The binder covered a surface of the DUF971 domain-containing protein from a Chloroflexota bacterium where β-strands bearing leucine and isoleucine side chains met neighboring loops, with tyrosines and acidic residues among them. It was a 90-residue minibinder that faced this surface with helices 1 and 3. Every structure and binding outcome described here was computed, and none was measured.

Target sequence: MMAAELGVENVELSAEGVTIHWTDGHTCFYTGKYLRINCACAECVEEWTNRKLLDPATIDANIMALDYLKIGRYALQFLWSDGHYTGIYPFTMLRMLCQHVDDEG

Starting binder sequence: NPLQAEQGAILGNILAGMQRELDALKRRLKRLQASGNRDQHAIRKTQLEIRIVDGYMDLLKYAWKETKDFELVLEIMRMFMQDMYDARNQ

The predicted pose of the binder on its target:
Amino acid sequence: MMAAELGVENVELSAEGVTIHWTDGHTCFYTGKYLRINCACAECVEEWTNRKLLDPATIDANIMALDYLKIGRYALQFLWSDGHYTGIYPFTMLRMLCQHVDDEG
Amino acid sequence: NPLQAEQGAILGNILAGMQRELDALKRRLKRLQASGNRDQHAIRKTQLEIRIVDGYMDLLKYAWKETKDFELVLEIMRMFMQDMYDARNQ
């Protein structure tokens, strides 16, 4: 049997950033810019080399996630205030990027 | 009004991003058609993605023009993102 499936209980979007409440009890916070500059879509990262195509300096410090879509049971896709929408963030990637994890319960 | 102007600017950014995706899809289609290996599945999938982007761009423009309802714009964008994902993946 595989390990317990990682899931998202709730996603909160605000001007300050994105907060994800995971089903395992962890809570993660991401500033909008941090999450946006880590987009791995083909527009932002070169597919074969993983060279970053996105220049982080072009991303407004106040960029905001306007909305999101849960992709199957394994990822989120965000709509950004700069109009970018092609980034799919697997839950494992989101956990790896977590700026604040309160797992010391 | 200032809120509506801000929302319109965000929609403009969205449409610009969709245009960039559309241009990339058209370039991919050209490569697939020129390759000679006749990957018909990839060609049909790319053609579908192009139609989805084109259709949703028109729908977004029309919906904003007629309603100025940004919540509707967000709802349309969620549908667009879902349809693109479905077209792109199995």
């Amino acid at each position: 049997m595989m390990a317990a499936e990682l899931g998202v209980e709730n996603v909160e979007l605000s001007a300050e950033g994105v907060t994800i409440h995971w089903t395992d009890g962890h809570t993660c916070f991401y500033t909008g810019k941090y999450l946006r500059i880590n987009c791995a879509c083909a527009e932002c990262v070169e597919e074969w080399t993983n060279r970053k195509l996105l220049d982080p300096a072009t991303i407004d410090a106040n960029i905001m996630a306007l909305d999101y879509l849960k992709i199957g049971r394994y990822a989120l896709q965000f709509l950004w205030s700069d109009g970018h929408y092609t980034g799919i963030y697997p839950f494992t990637m989101l956990r790896m990027l977590c700026q604040h994890v309160d797992d010391e319960g | 009004n200032p809120l509506q102007a801000e929302q319109g600017a965000i929609l403009g950014n969205i449409l610009a991003g969709m245009q960039r995706e559309l241009d990339a899809l058209k370039r991919r289609l050209k490569r697939l058609q020129a390759s000679g290996n006749r990957d018909q599945h990839a060609i049909r999938k790319t053609q579908l993605e192009i139609r989805i982007v084109d259709g949703y761009m028109d729908l977004l423009k029309y919906a904003w023009k007629e309603t100025k309802d940004f919540e509707l714009v967000l709802e349309i964008m969620r549908m667009f993102m879902q349809d693109m994902y479905d077209a792109r993946n199995q």

In the starting model, helix 1 lay mainly along the target loops carrying E43 and D82 to Y85, while helix 3 ran over the strands. Each design was compared with the parent sequence, meaning the best one up to that point.

The first design combined R20L, E21P and M81L and was predicted to be neutral, leaving the parent sequence unchanged. Binder R20 had formed a salt bridge with target E43, E21 had hydrogen bonded to target Y85, and M81 had rested against target L69 and Q77. None of the replacements held a steady contact, and the binder docked differently, so the result did not show that the original pose could spare these residues.

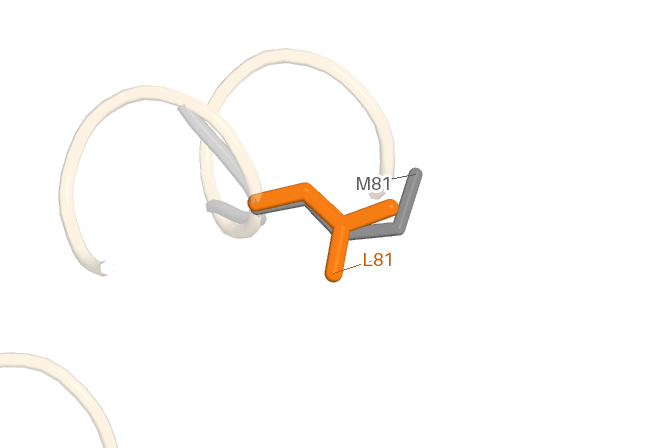
M81L, with the old binder overlaid on the new pose, the old side chain gray and the new orange; target residues, blue in close-ups, are too distant to appear here. Here and below, any dashes link polar atoms that lie close in one sampled model; the description keeps to bonds found in a majority of the models.

E21S, in helix 1, sharply decreased predicted affinity. The glutamate had both packed against target Y85 and hydrogen bonded to it. Serine was probably too short to do the same, although the complex could not be modelled reliably enough to confirm this.

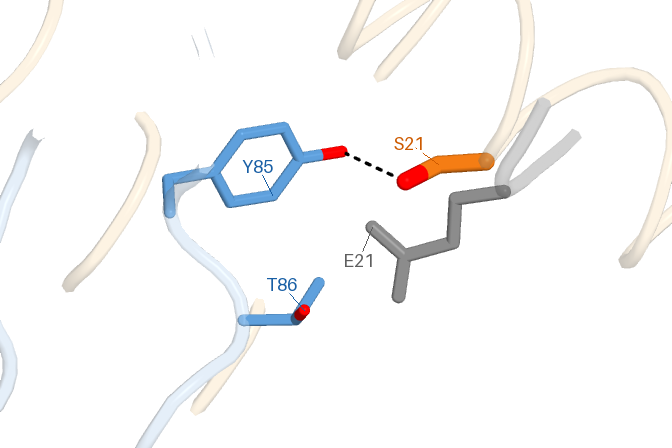
E21S beside target Y85 and T86.

At the same position, E21K was predicted to be deleterious, and the binder's placement was again uncertain. Lysine offers length but reverses the charge and cannot accept a hydrogen bond, suggesting that reach alone did not satisfy target Y85 in the original pose.

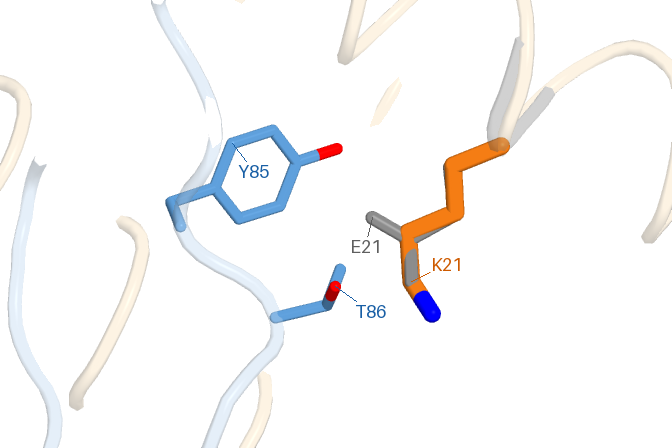
E21K overlaid on the parent pose, with target Y85 and T86.

Predicted affinity also decreased with N13T in helix 1. The asparagine had lain against target D82, whereas the variant yielded no trustworthy pose. Threonine branches at its β-carbon, which may have suited this helical site poorly.

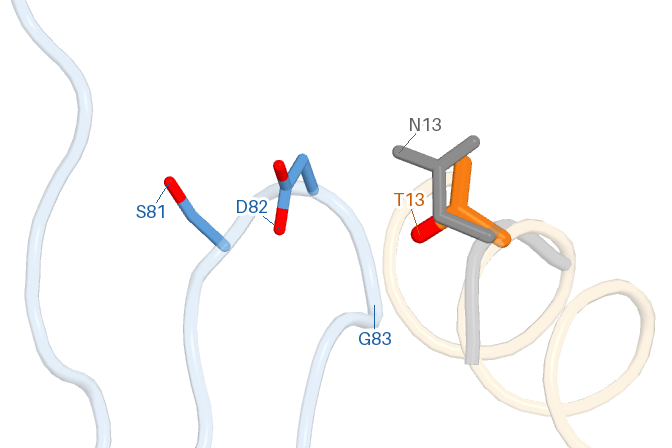
N13T near target S81, D82 and G83.

Together, binder mutations M18F, F80Y and Y85G were predicted to be deleterious. M18 and F80 had met target Y85 from different helices, while the binder's own Y85 had touched target I71 and I88 and hydrogen bonded to target Y74. No reliable pose emerged. Trading that ring for glycine was a plausible cause, but could not be separated from the other two changes.

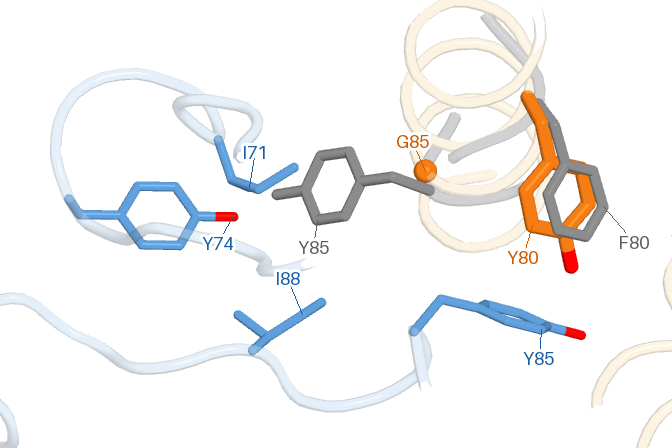
Binder Y85G and F80Y overlaid on the parent pose, with target I71, Y74, Y85 and I88.

R78K, in helix 3, was predicted to be strongly deleterious. The arginine had packed against target D67 and formed a salt bridge with it; with lysine, the binder could not be placed confidently. Since the charge was preserved, arginine's reach and its broad, hydrogen-bonding guanidinium group probably mattered.

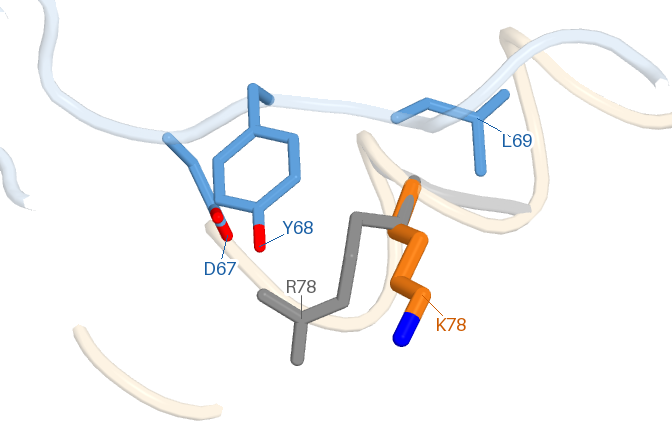
R78K overlaid on the parent pose, with target D67, Y68 and L69.

R20V brought a large decrease in predicted affinity. Valine could not replace the salt bridge from helix 1 to target E43, and the docking became uncertain. Its low helix propensity may have added to the cost.

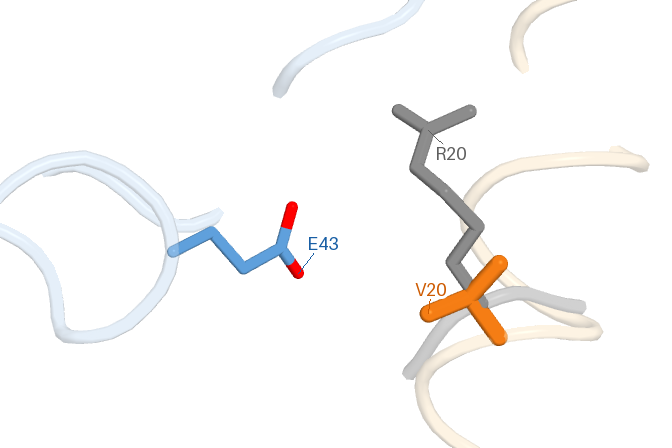
R20V and target E43.

The helix 1 mutation I14M was predicted to be deleterious. Isoleucine had sat against target L79 and G83, but methionine found no steady partner and the binder adopted another pose. Both are hydrophobic, so isoleucine's compact shape appeared to matter here.

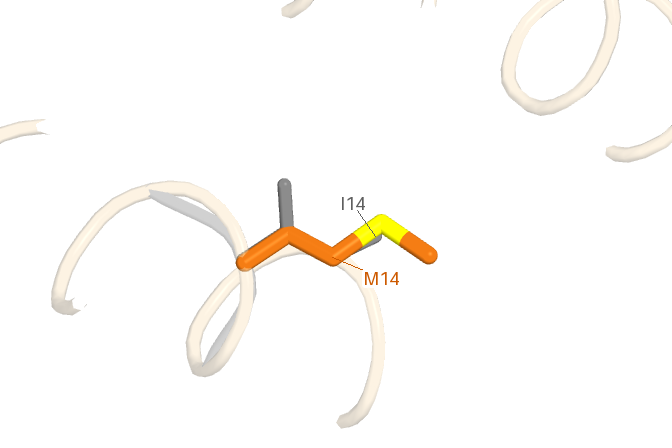
I14M, with the old binder overlaid on the new pose and no target residue near enough to draw.

Binder mutation Y85W, near the end of helix 3, increased predicted affinity and entered the parent sequence. Tryptophan kept the contacts with target I71 and I88 and packed against target Y74, to which the tyrosine had hydrogen bonded. The larger ring probably covered this hydrophobic patch more fully. Elsewhere, binder F70 gained a contact with target L66.

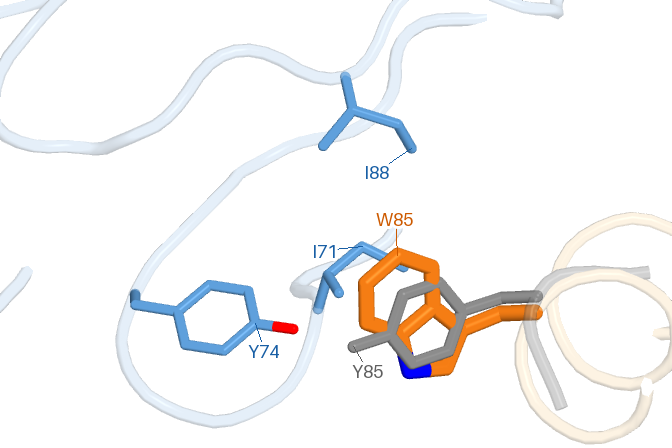
Binder Y85W among target I71, Y74 and I88.

L74K, also in helix 3, was predicted to be strongly beneficial and was carried forward. Leucine had contacted target L66, whereas lysine lay against both L66 and D67. Its methylene groups could preserve nonpolar packing while bringing a positive charge near the aspartate, although no salt bridge was seen. Binder N13 also gained a hydrogen bond to the backbone of target D82.

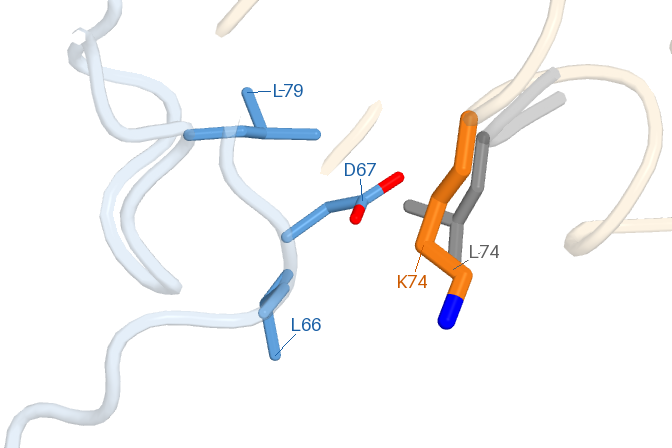
Binder L74K with target L66, D67 and L79.

Combining I14T, M18N and R20M in helix 1 greatly decreased predicted affinity. Binder T14 hydrogen bonded to the target G83 backbone and touched target Y85, but lacked isoleucine's contact with L79. Binder N18 added hydrogen bonds to target Y85, while M20 gave up the salt bridge to target E43. The new polar contacts apparently did not repay the losses, though no single mutation could be blamed.

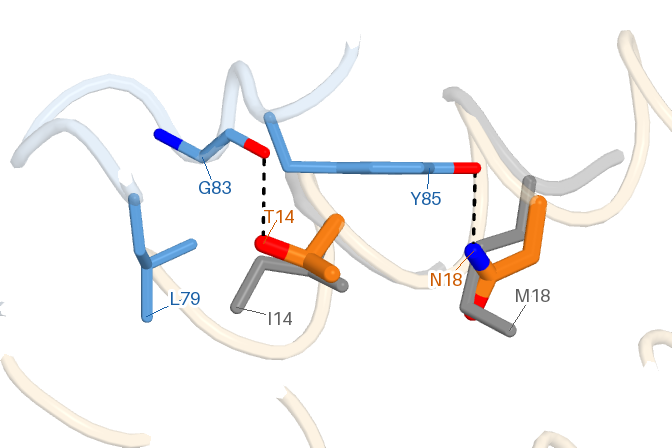
I14T and M18N with target L79, G83 and Y85.

The next design, with N13L, G17S and S35E in helix 1, was predicted to be beneficial and became the parent sequence. L13 stayed against target D82 without asparagine's hydrogen bond. Where glycine had only grazed the target, S17 hydrogen bonded to the backbone of target G83 and packed against target Y85. Binder E21 and M81 also gained packing on that tyrosine, while I10 lost its contact with target S81. Position 35 had no steady contact before or after. Serine may have filled a small gap beside the loop, but its contribution was not isolated.

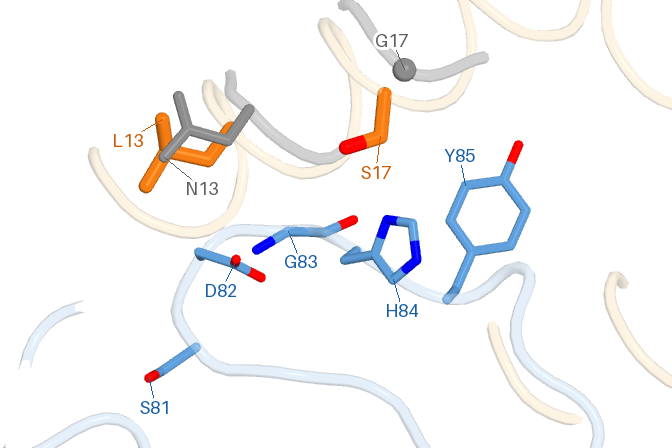
N13L and G17S along target S81, D82, G83, H84 and Y85.

With R78N, predicted affinity decreased steeply. The short, uncharged asparagine retained neither the salt bridge nor the packing with target D67, and the binder shifted to a different pose. Like the lysine variant, this pointed to a specific preference for arginine.

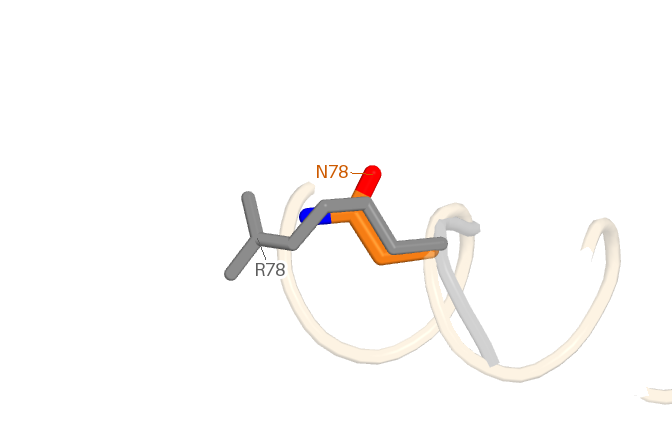
R78N, with the old binder overlaid on the new pose and no target residue within drawing range.

L13F was predicted to be neutral and was not retained. Phenylalanine leaned on target D82 just as leucine had, suggesting that this site had room for a ring but offered it nothing extra.

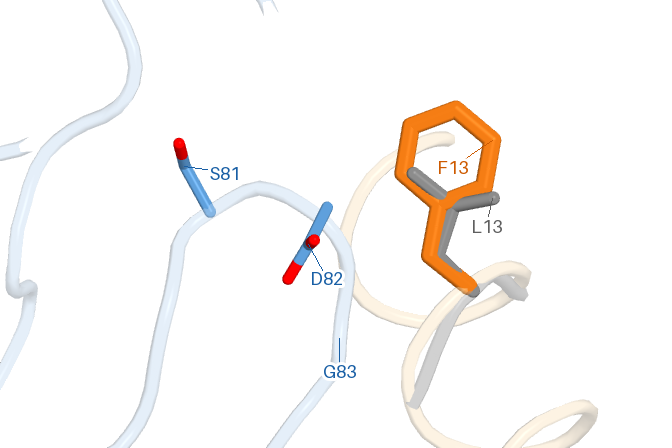
L13F beside target S81, D82 and G83.

The combination of L13H, I14N and Q82I was predicted to be highly deleterious. H13 still touched target D82, and I82 in helix 3 packed against target L69, which glutamine had only brushed. N14 exchanged packing on target L79 and G83 for a hydrogen bond to the G83 backbone. Binder I10 regained target S81, but K74 lost target D67 and M81 lost target L69. As with threonine earlier, a polar residue at position 14 was a likely liability, though neither was tested alone.

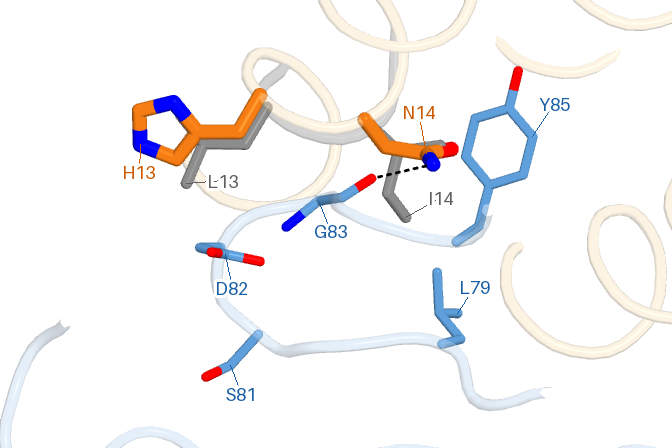
I14N and L13H with target L79, S81, D82, G83 and Y85.

K74L, Q82N and W85Y, all in helix 3, produced a large decrease in predicted affinity. L74 scarcely reached target L66 and D67, and position 82 remained marginal. The restored tyrosine touched target I71 and hydrogen bonded to target Y74, but lacked tryptophan's packing on Y74 and I88. Binder I10 also lost target L66. Undoing two individually favorable mutations probably explained most of the decline.

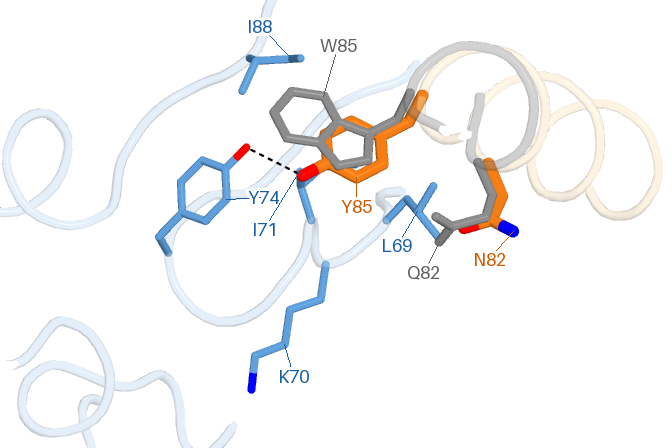
W85Y and Q82N with target L69, K70, I71, Y74 and I88.

G8A left predicted affinity essentially unchanged and was not kept. Neither residue made a steady contact with the target, and any stabilization of helix 1 by alanine brought no evident advantage.

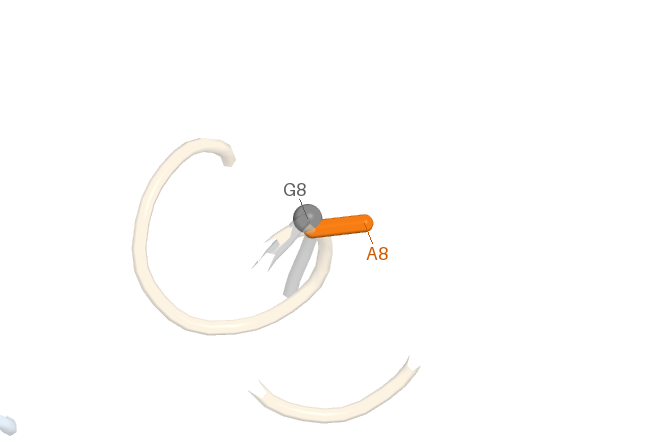
G8A, with no target residue close enough to show.

S17P was predicted to be strongly deleterious. Proline still touched target Y85 but lost serine's hydrogen bond to the target G83 backbone, and binder E21 and M81 no longer packed against the tyrosine. Lacking both a hydroxyl and a backbone amide hydrogen, proline may have distorted helix 1 as well as removing a polar anchor.

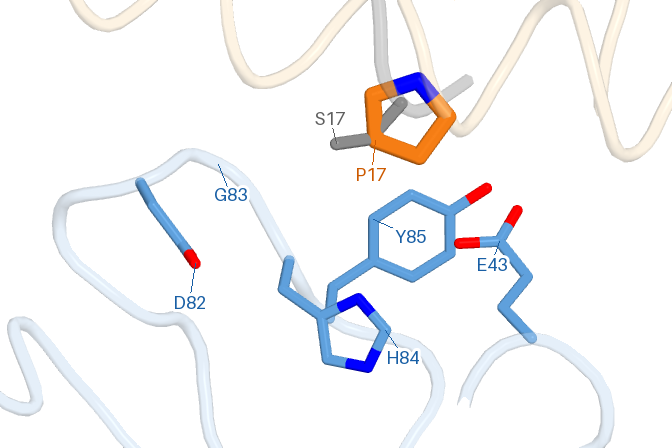
S17P with target E43, D82, G83, H84 and Y85.

L13I decreased predicted affinity. Isoleucine maintained the contact with target D82, but binder I10 lost target L66 and M81 lost target Y85. Since threonine had also fared poorly here, while leucine and phenylalanine were accommodated, β-branching may have disturbed how the helix sat.

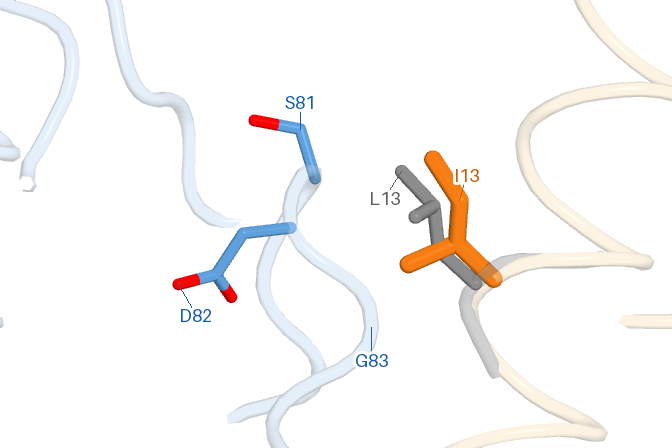
L13I next to target S81, D82 and G83.

The best design overall carried N13L, G17S, S35E, L74K and Y85W. Its predicted affinity was far higher than that of the starting binder, and its interface was modelled with confidence.

Final binder sequence: NPLQAEQGAILGLILASMQRELDALKRRLKRLQAEGNRDQHAIRKTQLEIRIVDGYMDLLKYAWKETKDFELVKEIMRMFMQDMWDARNQ

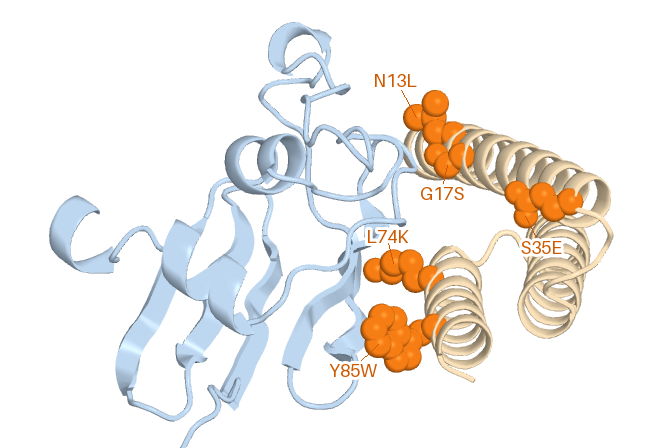
The final complex, with the target pale blue, the binder pale orange and side chains that differ from the start shown as orange spheres.

Overall, the predictions favored a binder that surrounded target Y85 and covered the adjoining hydrophobic strands, with salt bridges on either side. On helix 1, this meant compact, nonpolar I14 against target L79, a small hydrogen-bond donor at 17 for the target G83 backbone, R20 for target E43, and E21 for target Y85. Binder M18, M77, F80 and M81 completed the packing around that tyrosine, though none was varied alone, and position 13 accepted leucine or phenylalanine. On helix 3, the models preferred lysine at 74 across target L66 and D67, arginine at 78 paired with target D67, and tryptophan at 85 over target I71, Y74 and I88. They disfavored β-branching at binder position 13, methionine and probably polar residues at 14, proline at 17, and single replacements of R20, E21 or R78, even the charge-preserving R78K.